Researcher: The target is a DUF5348 domain-containing protein from Candidatus Hakubella thermalkaliphila: MMREGVLRYDADLDRWCYDEGDARESLYCGEVIAVRITDHFLWGRVEMDRRRDWYCIFRGKNETVVTLRKGNWYPARMKD

The starting nanobody, numbered sequentially rather than by an antibody scheme, is: EVQLVESGGGLVQAGGSLRLSCVASGITLSEYNMAWYRQPPGNERDWVATITVESIYYADSVKGRFTVSRDNAKNTLYLQMNSLEPEDTATYYCWDSDDRIWGQGTLVTVSS

The predicted pose of the binder on its target:
């Protein structure tokens, strides 16, 4: 089952959250998520560095890494 | 330059134990967020565990069986793997979450 939502930064928690309108969940390291960075969804896993900057490690041969920018909202999908 | 070198992999019977090492150079490992990932044959890399300065997080599939630790004097990250199952067969990688660098990997094969 595919869940539809938005990734956005919660400044009170100092943590990224997955928000599907009526529910909000904190992200944890290693969670699988699809994120639309430009024009399509890419599947990957989330991690954070020691300054608590979060990023996605996307699936694929190159395993492209993209930082989540705190001022942005990202369309996202999670599996049930 | 940052380098991560994993070792300690090998062939082990189901129910057995192994300890993997990831020796870091070019960083002070105790100050860094680090992770273990694994790649089963023919599959994508899968998250195993992440260690931060404050906490350690484990994938549900390994919780209670695997333990991450550090030895600051040796600048080494460890993965203690107990009660190994055939499904744990994979190449294991350490990941430097701060510099975003993979190690070279070490192969673990668990036979039934």
């Amino acid at each position: 089952m595919m869940r539809e939502g938005v990734l956005r930064y919660d400044a009170d928690l100092d943590r990224w959250c997955y928000d599907e309108g009526d529910a909000r969940e904190s992200l944890y390291c290693g969670e699988v998520i699809a994120v639309r960075i430009t024009d399509h969804f890419l599947w990957g896993r989330v991690e954070m560095d020691r300054r608590r900057d979060w990023y996605c490690i996307f699936r694929g041969k190159n395993e492209t890494v993209v930082t989540l920018r705190k001022g942005n909202w990202y369309p996202a999908r999670m599996k049930d | 330059e940052v380098q991560l070198v994993e070792s300690g992999g090998g062939l082990v019977q189901a129910g057995g134990s192994l300890r993997l090492s990831c020796v870091a150079s070019g960083i002070t490992l105790s100050e860094y967020n680090m992770a273990w990932y694994r790649q089963p044959p023919g599959n994508e890399r899968d998250w195993v565990a992440t260690i931060t300065v404050e906490s350690i997080y484990y994938a549900d599939s390994v919780k209670g069986r695997f333990t991450v630790s550090r030895d600051n004097a040796k600048n080494t990250l460890y993965l203690q793997m107990n009660s190994l199952e055939p499904e744990d067969t994979a190449t294991y990688y350490c990941w430097d979450s701060d510099d975003r660098i993979w190690g070279q990997g070490t192969l673990v094969t668990v036979s039934s």

Modeller: All structures and binding changes described here are computational predictions, not experimental observations.

Researcher: What does Y32N, in the binder's CDR1, do?

Modeller: It is predicted to improve binding. Tyr32 rests against target Arg50, whereas the smaller asparagine forms a hydrogen bond with it. A polar partner may suit that arginine better than an aromatic ring does. Binder Trp102 also gains contact with target Ile57. This design becomes the parent.

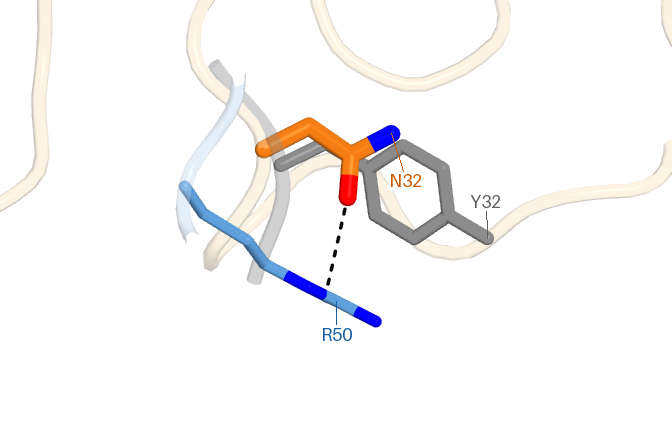
Y32N beside target Arg50, with the old side chain gray, the new one orange and target residues blue. Throughout, dashed lines are the polar contacts of just the one model drawn; the text follows the consensus of the predictions, so the two can differ.

Researcher: What about N32I together with S97P in CDR3?

Modeller: The pair gives a large predicted loss. In the parent, Asn32 hydrogen-bonds to target Arg50, while Ser97 bonds to target Glu47 and, through its backbone, to target Tyr55. The variant cannot be placed reliably on the target. Isoleucine removes a polar group and proline constrains the backbone, so either could be responsible.

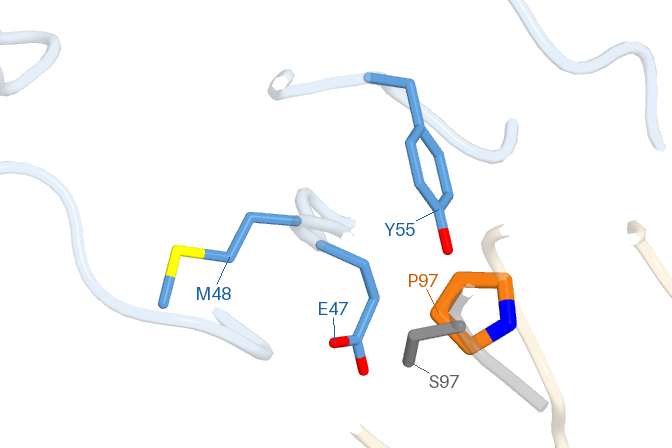
S97P laid onto the parent's pose, with target Glu47, Met48 and Tyr55.

Researcher: How does T50R in CDR2 fare?

Modeller: It is predicted to bind better. Binder Thr50 touches target Cys29 and hydrogen-bonds to target Glu47. Arginine keeps the first contact but not that bond, and binder Trp47 loses its packing against target Cys29 and Arg45. These contacts do not explain the gain, though a positive charge near Glu47 may help. The change is carried forward.

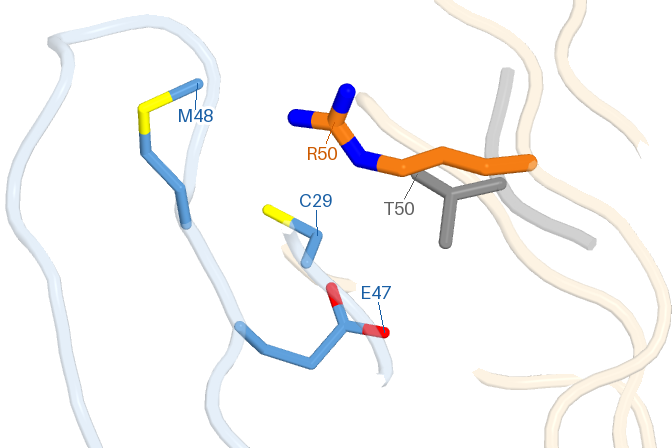
T50R with target Cys29, Glu47 and Met48.

Researcher: And A35I in CDR1 combined with S97A in CDR3?

Modeller: The predicted effect is positive. Binder position 35 only grazes target Glu47, before and after. Ala97 gives up serine's hydrogen bond to Glu47 but keeps the backbone bond to target Tyr55. Binder Glu31 now lies against target Arg50 and binder Asp46 against target Arg45, while binder Trp95 loses contact with Glu47. Neither change can be credited alone, and both enter the parent.

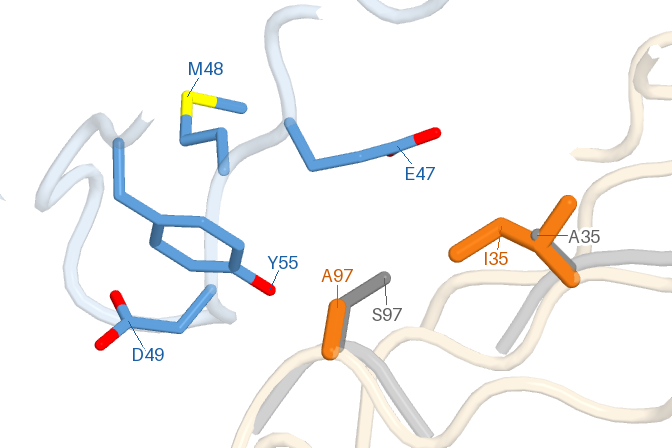
S97A and A35I with target Glu47, Met48, Asp49 and Tyr55.

Researcher: What happens with A97G?

Modeller: It is predicted to impair binding greatly. Ala97 bonds to target Tyr55 through its backbone, which glycine could do in principle, yet no dependable binding arrangement emerges. Removing the methyl group may leave CDR3 too flexible to present that backbone. Alanine stays.

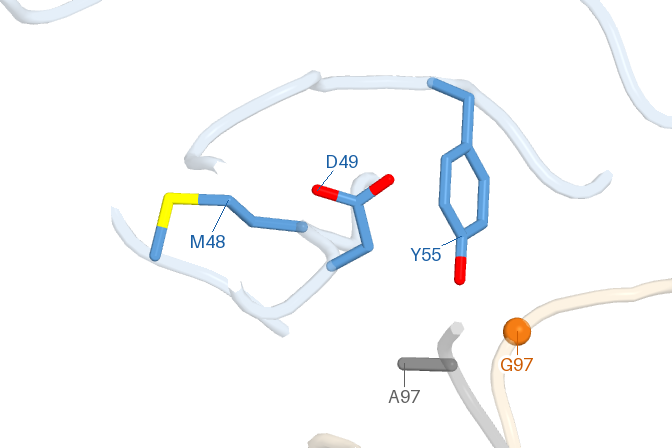
A97G overlaid on the parent's pose, near target Met48, Asp49 and Tyr55.

Researcher: What does R100P do, further along CDR3?

Modeller: It brings a large predicted loss. Arg100 lies against target Tyr55 and Val65 and hydrogen-bonds to target Thr67, a role suited to a long side chain with a polar tip. The variant's placement is uncertain. Proline lacks both that reach and the hydrogen-bond donors, and it may also distort the loop.

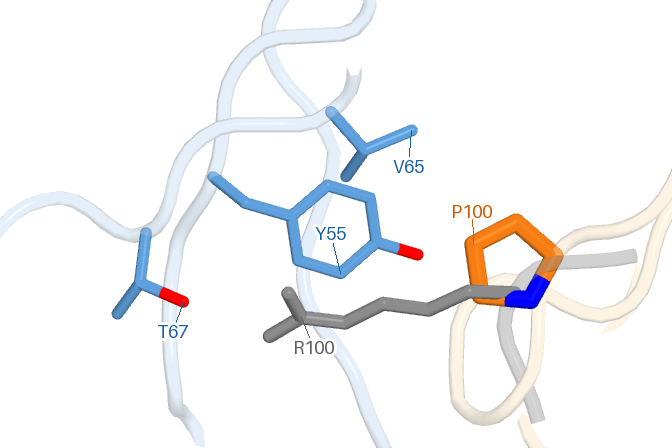
R100P on the parent's pose, with target Tyr55, Val65 and Thr67.

Researcher: How about N33S in CDR1?

Modeller: It is predicted to bind worse. Asn33 hydrogen-bonds to the backbone of target Met48 and Asp49 and touches target Arg50. Serine only brushes Met48 and Arg50. Although polar, it is probably too short to stand in for the amide, so the parent keeps asparagine.

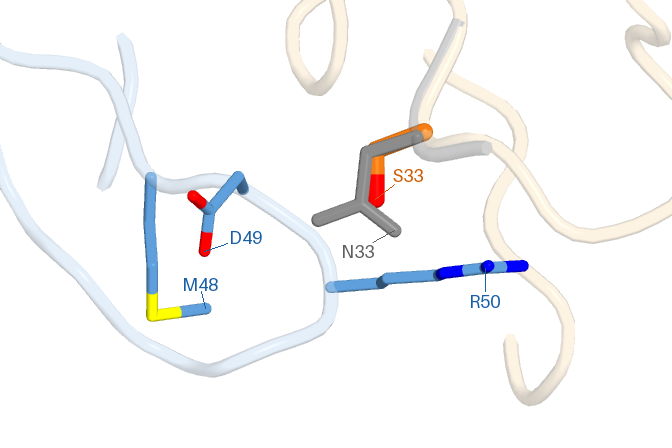
N33S with target Met48, Asp49 and Arg50.

Researcher: What comes of the trial pairing E31K in CDR1 with R50Y in CDR2?

Modeller: The predicted effect is strongly negative. In the current parent, binder Glu31 forms a salt bridge with target Arg50. The binder's own Arg50 forms one with target Glu47, besides touching target Cys29 and bonding to its backbone. The variant yields no trustworthy complex. Both changes remove a complementary charge, but this trial cannot separate their effects.

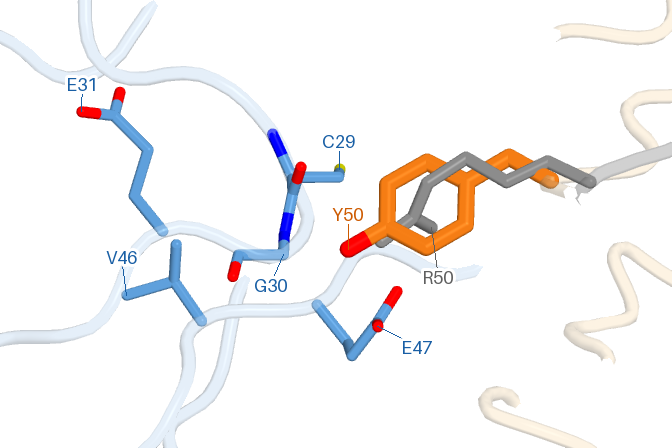
R50Y from the paired changes, laid onto the parent's pose near target Cys29, Gly30 and Glu47.

Researcher: And R50Y by itself?

Modeller: That is also a large predicted loss, again without a reliable placement, so this change is damaging even without E31K. Tyrosine cannot replace the salt bridge to target Glu47, and its rigid ring may fit poorly beside target Cys29. The effect of E31K alone remains unknown.

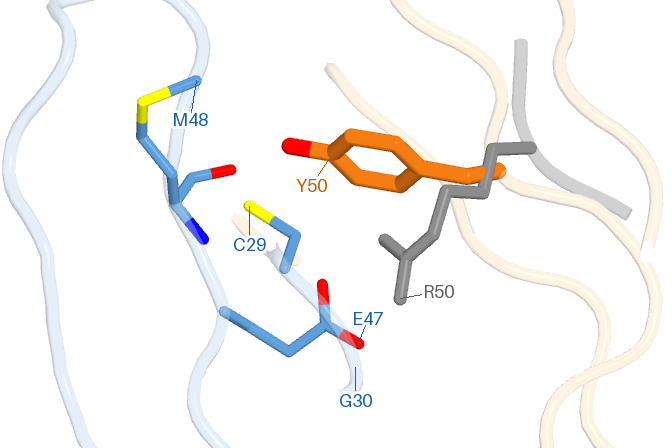
R50Y on the parent's pose, with target Cys29, Gly30, Glu47 and Met48.

Researcher: What does D98S in CDR3 do?

Modeller: It is predicted to bind much worse. Asp98 contacts target Asp49 and Arg50, holding the latter by a salt bridge and a hydrogen bond to its backbone. Serine makes only a backbone-to-backbone bond with that arginine. The binder shifts, its Glu31 loses target Arg50, and its Asn33 loses the bond to target Met48. New framework contacts with target Ile57, Arg59 and Gly60 do not compensate, suggesting that the aspartate anchors this region.

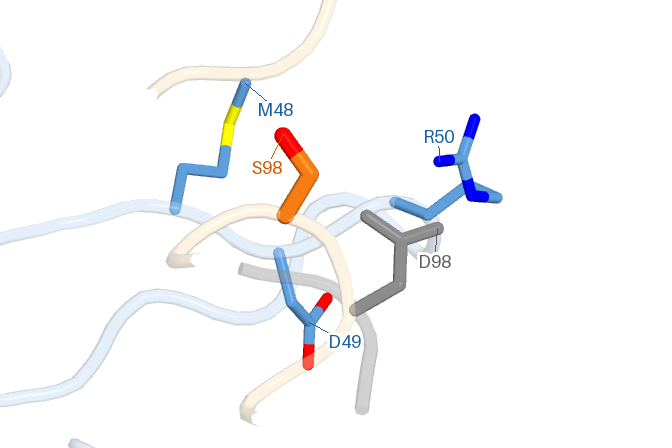
D98S with target Met48, Asp49 and Arg50.

Researcher: What is the result of E31F in CDR1?

Modeller: A large loss is predicted. Binder Glu31 rests against target Arg50 and pairs with its charge, while phenylalanine finds no lasting target contact. Elsewhere, binder Arg45 gains packing against target Glu63 but loses its backbone bond to target Arg45, and binder Trp102 leaves target Ile57. The missing salt bridge is a likely cause.

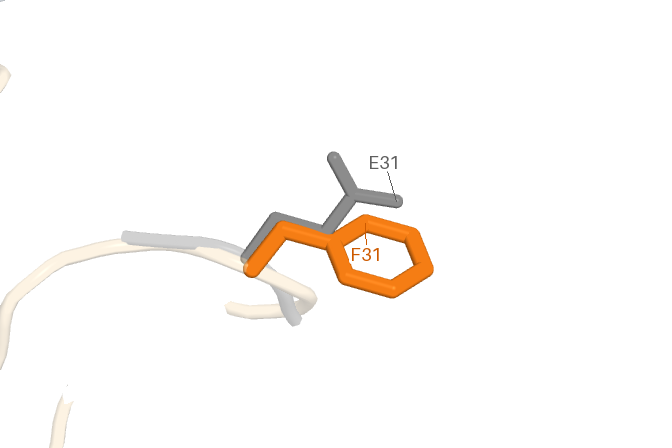
E31F, with the parent binder laid onto the variant's pose and no target residue close enough to draw.

Researcher: How does R50I in the binder's CDR2 fare?

Modeller: It is predicted to impair binding severely, and no convincing complex results. Isoleucine could in principle cover target Cys29, but its side chain can neither bond to that residue's backbone nor pair with target Glu47 as arginine does. Hydrophobic bulk alone seems insufficient here.

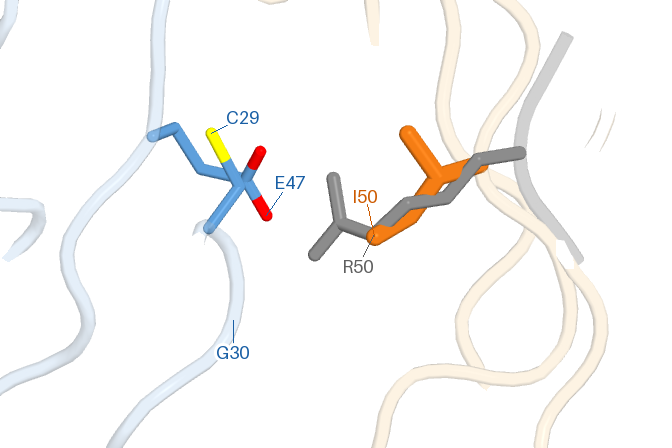
R50I overlaid on the parent's pose, with target Cys29, Gly30 and Glu47.

Researcher: And R50S?

Modeller: The predicted effect is strongly negative, with the binder's position unresolved. Serine lacks the length and charge with which arginine engages target Cys29 and Glu47. The similar threonine does support a complex in the earlier designs, however, so the cost may also depend on its extra methyl group or on the surrounding changes.

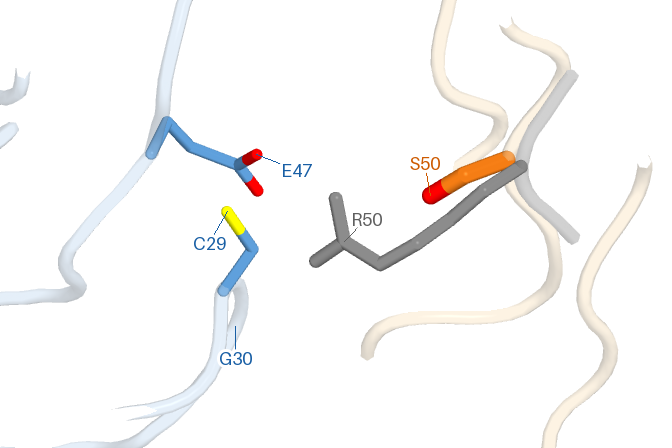
R50S on the parent's pose, beside target Cys29, Gly30 and Glu47.

Researcher: What about N33V in CDR1?

Modeller: It gives a predicted loss. Valine sits against target Asp49 and Arg50 but lacks asparagine's bonds to the backbone of target Met48 and Asp49. Binder Arg50 picks up a bond to the Met48 backbone, while binder Asp46 and Asp98 lose packing against target Arg45 and Asp49, respectively. Together with N33S, this suggests that the site needs both the reach and the polarity of the amide.

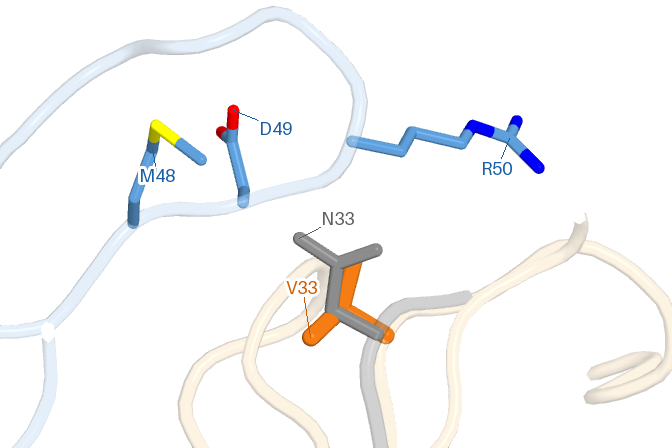
N33V with target Met48, Asp49 and Arg50.

Researcher: What does A97P do in CDR3?

Modeller: It is predicted to bind far worse. The parent's backbone bonds to target Tyr55 here, and the variant has no dependable fit. Proline removes the backbone NH and restricts the loop's shape. Since serine and alanine are tolerated while glycine is not, backbone geometry probably matters at this position.

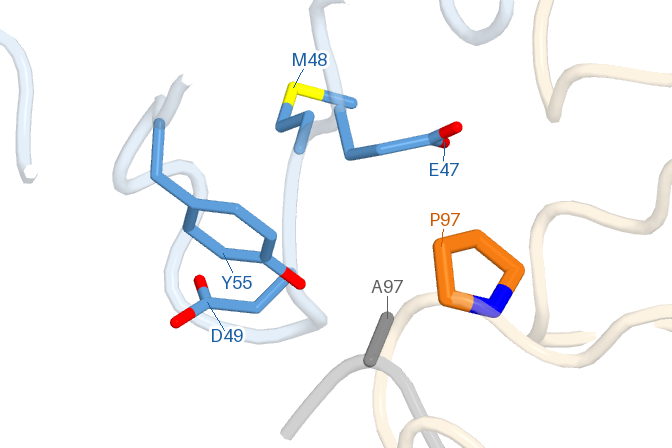
A97P with target Glu47, Met48, Asp49 and Tyr55.

Researcher: And D98E, next to it?

Modeller: The predicted loss is large. Glutamate retains the charge that Asp98 pairs with target Arg50, yet the variant cannot be positioned with confidence. Its extra methylene may prevent it from engaging that arginine's side chain and backbone together, so length appears to matter along with charge.

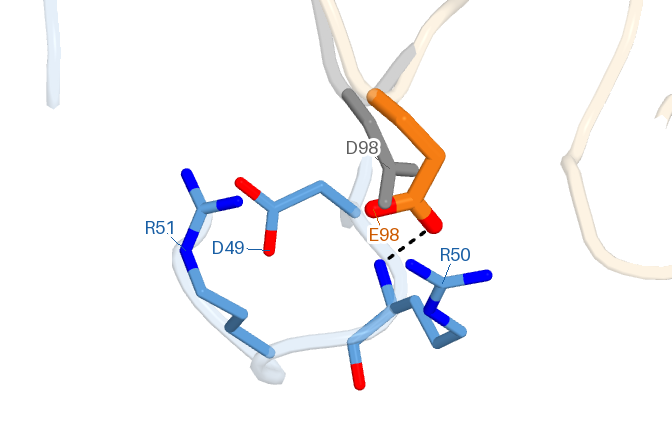
D98E with target Asp49, Arg50 and Arg51.

Researcher: How does N32V in CDR1 turn out?

Modeller: It is predicted to impair binding greatly. Asn32 hydrogen-bonds to target Arg50, whereas valine makes no consistent target contact. Binder Glu31 trades its packing and salt bridge with that arginine for a backbone bond, and binder Asn33 loses its bond to target Asp49. Added packing between binder Arg45 and target Glu63 does not offset this. The branched, nonpolar side chain may unsettle its CDR1 neighbours.

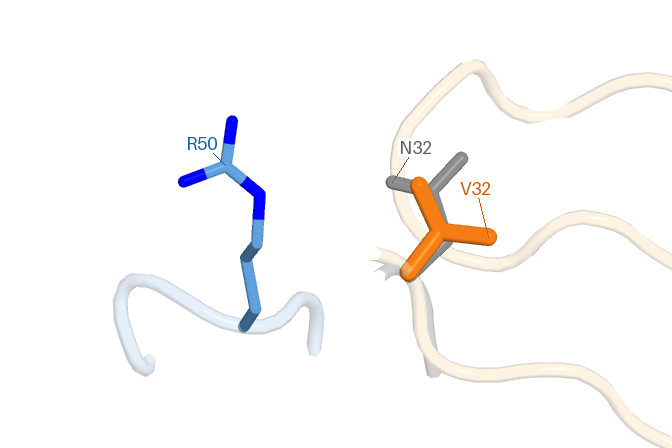
N32V beside target Arg50.

Researcher: Which design is best overall?

Modeller: The parent carrying Y32N, A35I, T50R and S97A. It is predicted to bind far better than the start, with moderate confidence in the modelled interface. Its sequence is: EVQLVESGGGLVQAGGSLRLSCVASGITLSENNMIWYRQPPGNERDWVARITVESIYYADSVKGRFTVSRDNAKNTLYLQMNSLEPEDTATYYCWDADDRIWGQGTLVTVSS

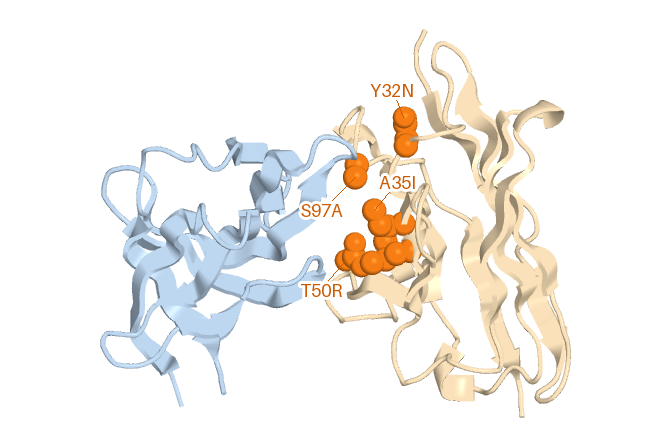
The whole final complex, with the target pale blue, the binder pale orange and side chains that differ from the start as orange spheres.

Researcher: What does this target want from a binder?

Modeller: The predictions favor acidic and amide side chains around target Met48, Asp49 and Arg50: binder Glu31 and Asp98 for salt bridges, and Asn32 and Asn33 for hydrogen bonds. At binder position 50, they favor arginine, which spans target Cys29 and Glu47. Position 97 suits a small residue such as alanine, favored here in combination with Ile35, that preserves the backbone bond to target Tyr55. Binder Arg100 supplies packing and a polar tip across target Tyr55, Val65 and Thr67.

Other contacts contribute to the modelled interface but are untested by substitution. Binder Tyr37, Trp47, Trp95 and Trp102 provide aromatic packing, while binder Glu44, Arg45 and Asp46 pair with target Arg59, Glu63 and Arg45, respectively.

In the binder, the predictions disfavor phenylalanine at 31, valine at 32, serine or valine at 33, and tyrosine, isoleucine or serine at 50. They also argue against glycine at 97, proline at 97 or 100, and exchanging Asp98 for serine or even glutamate.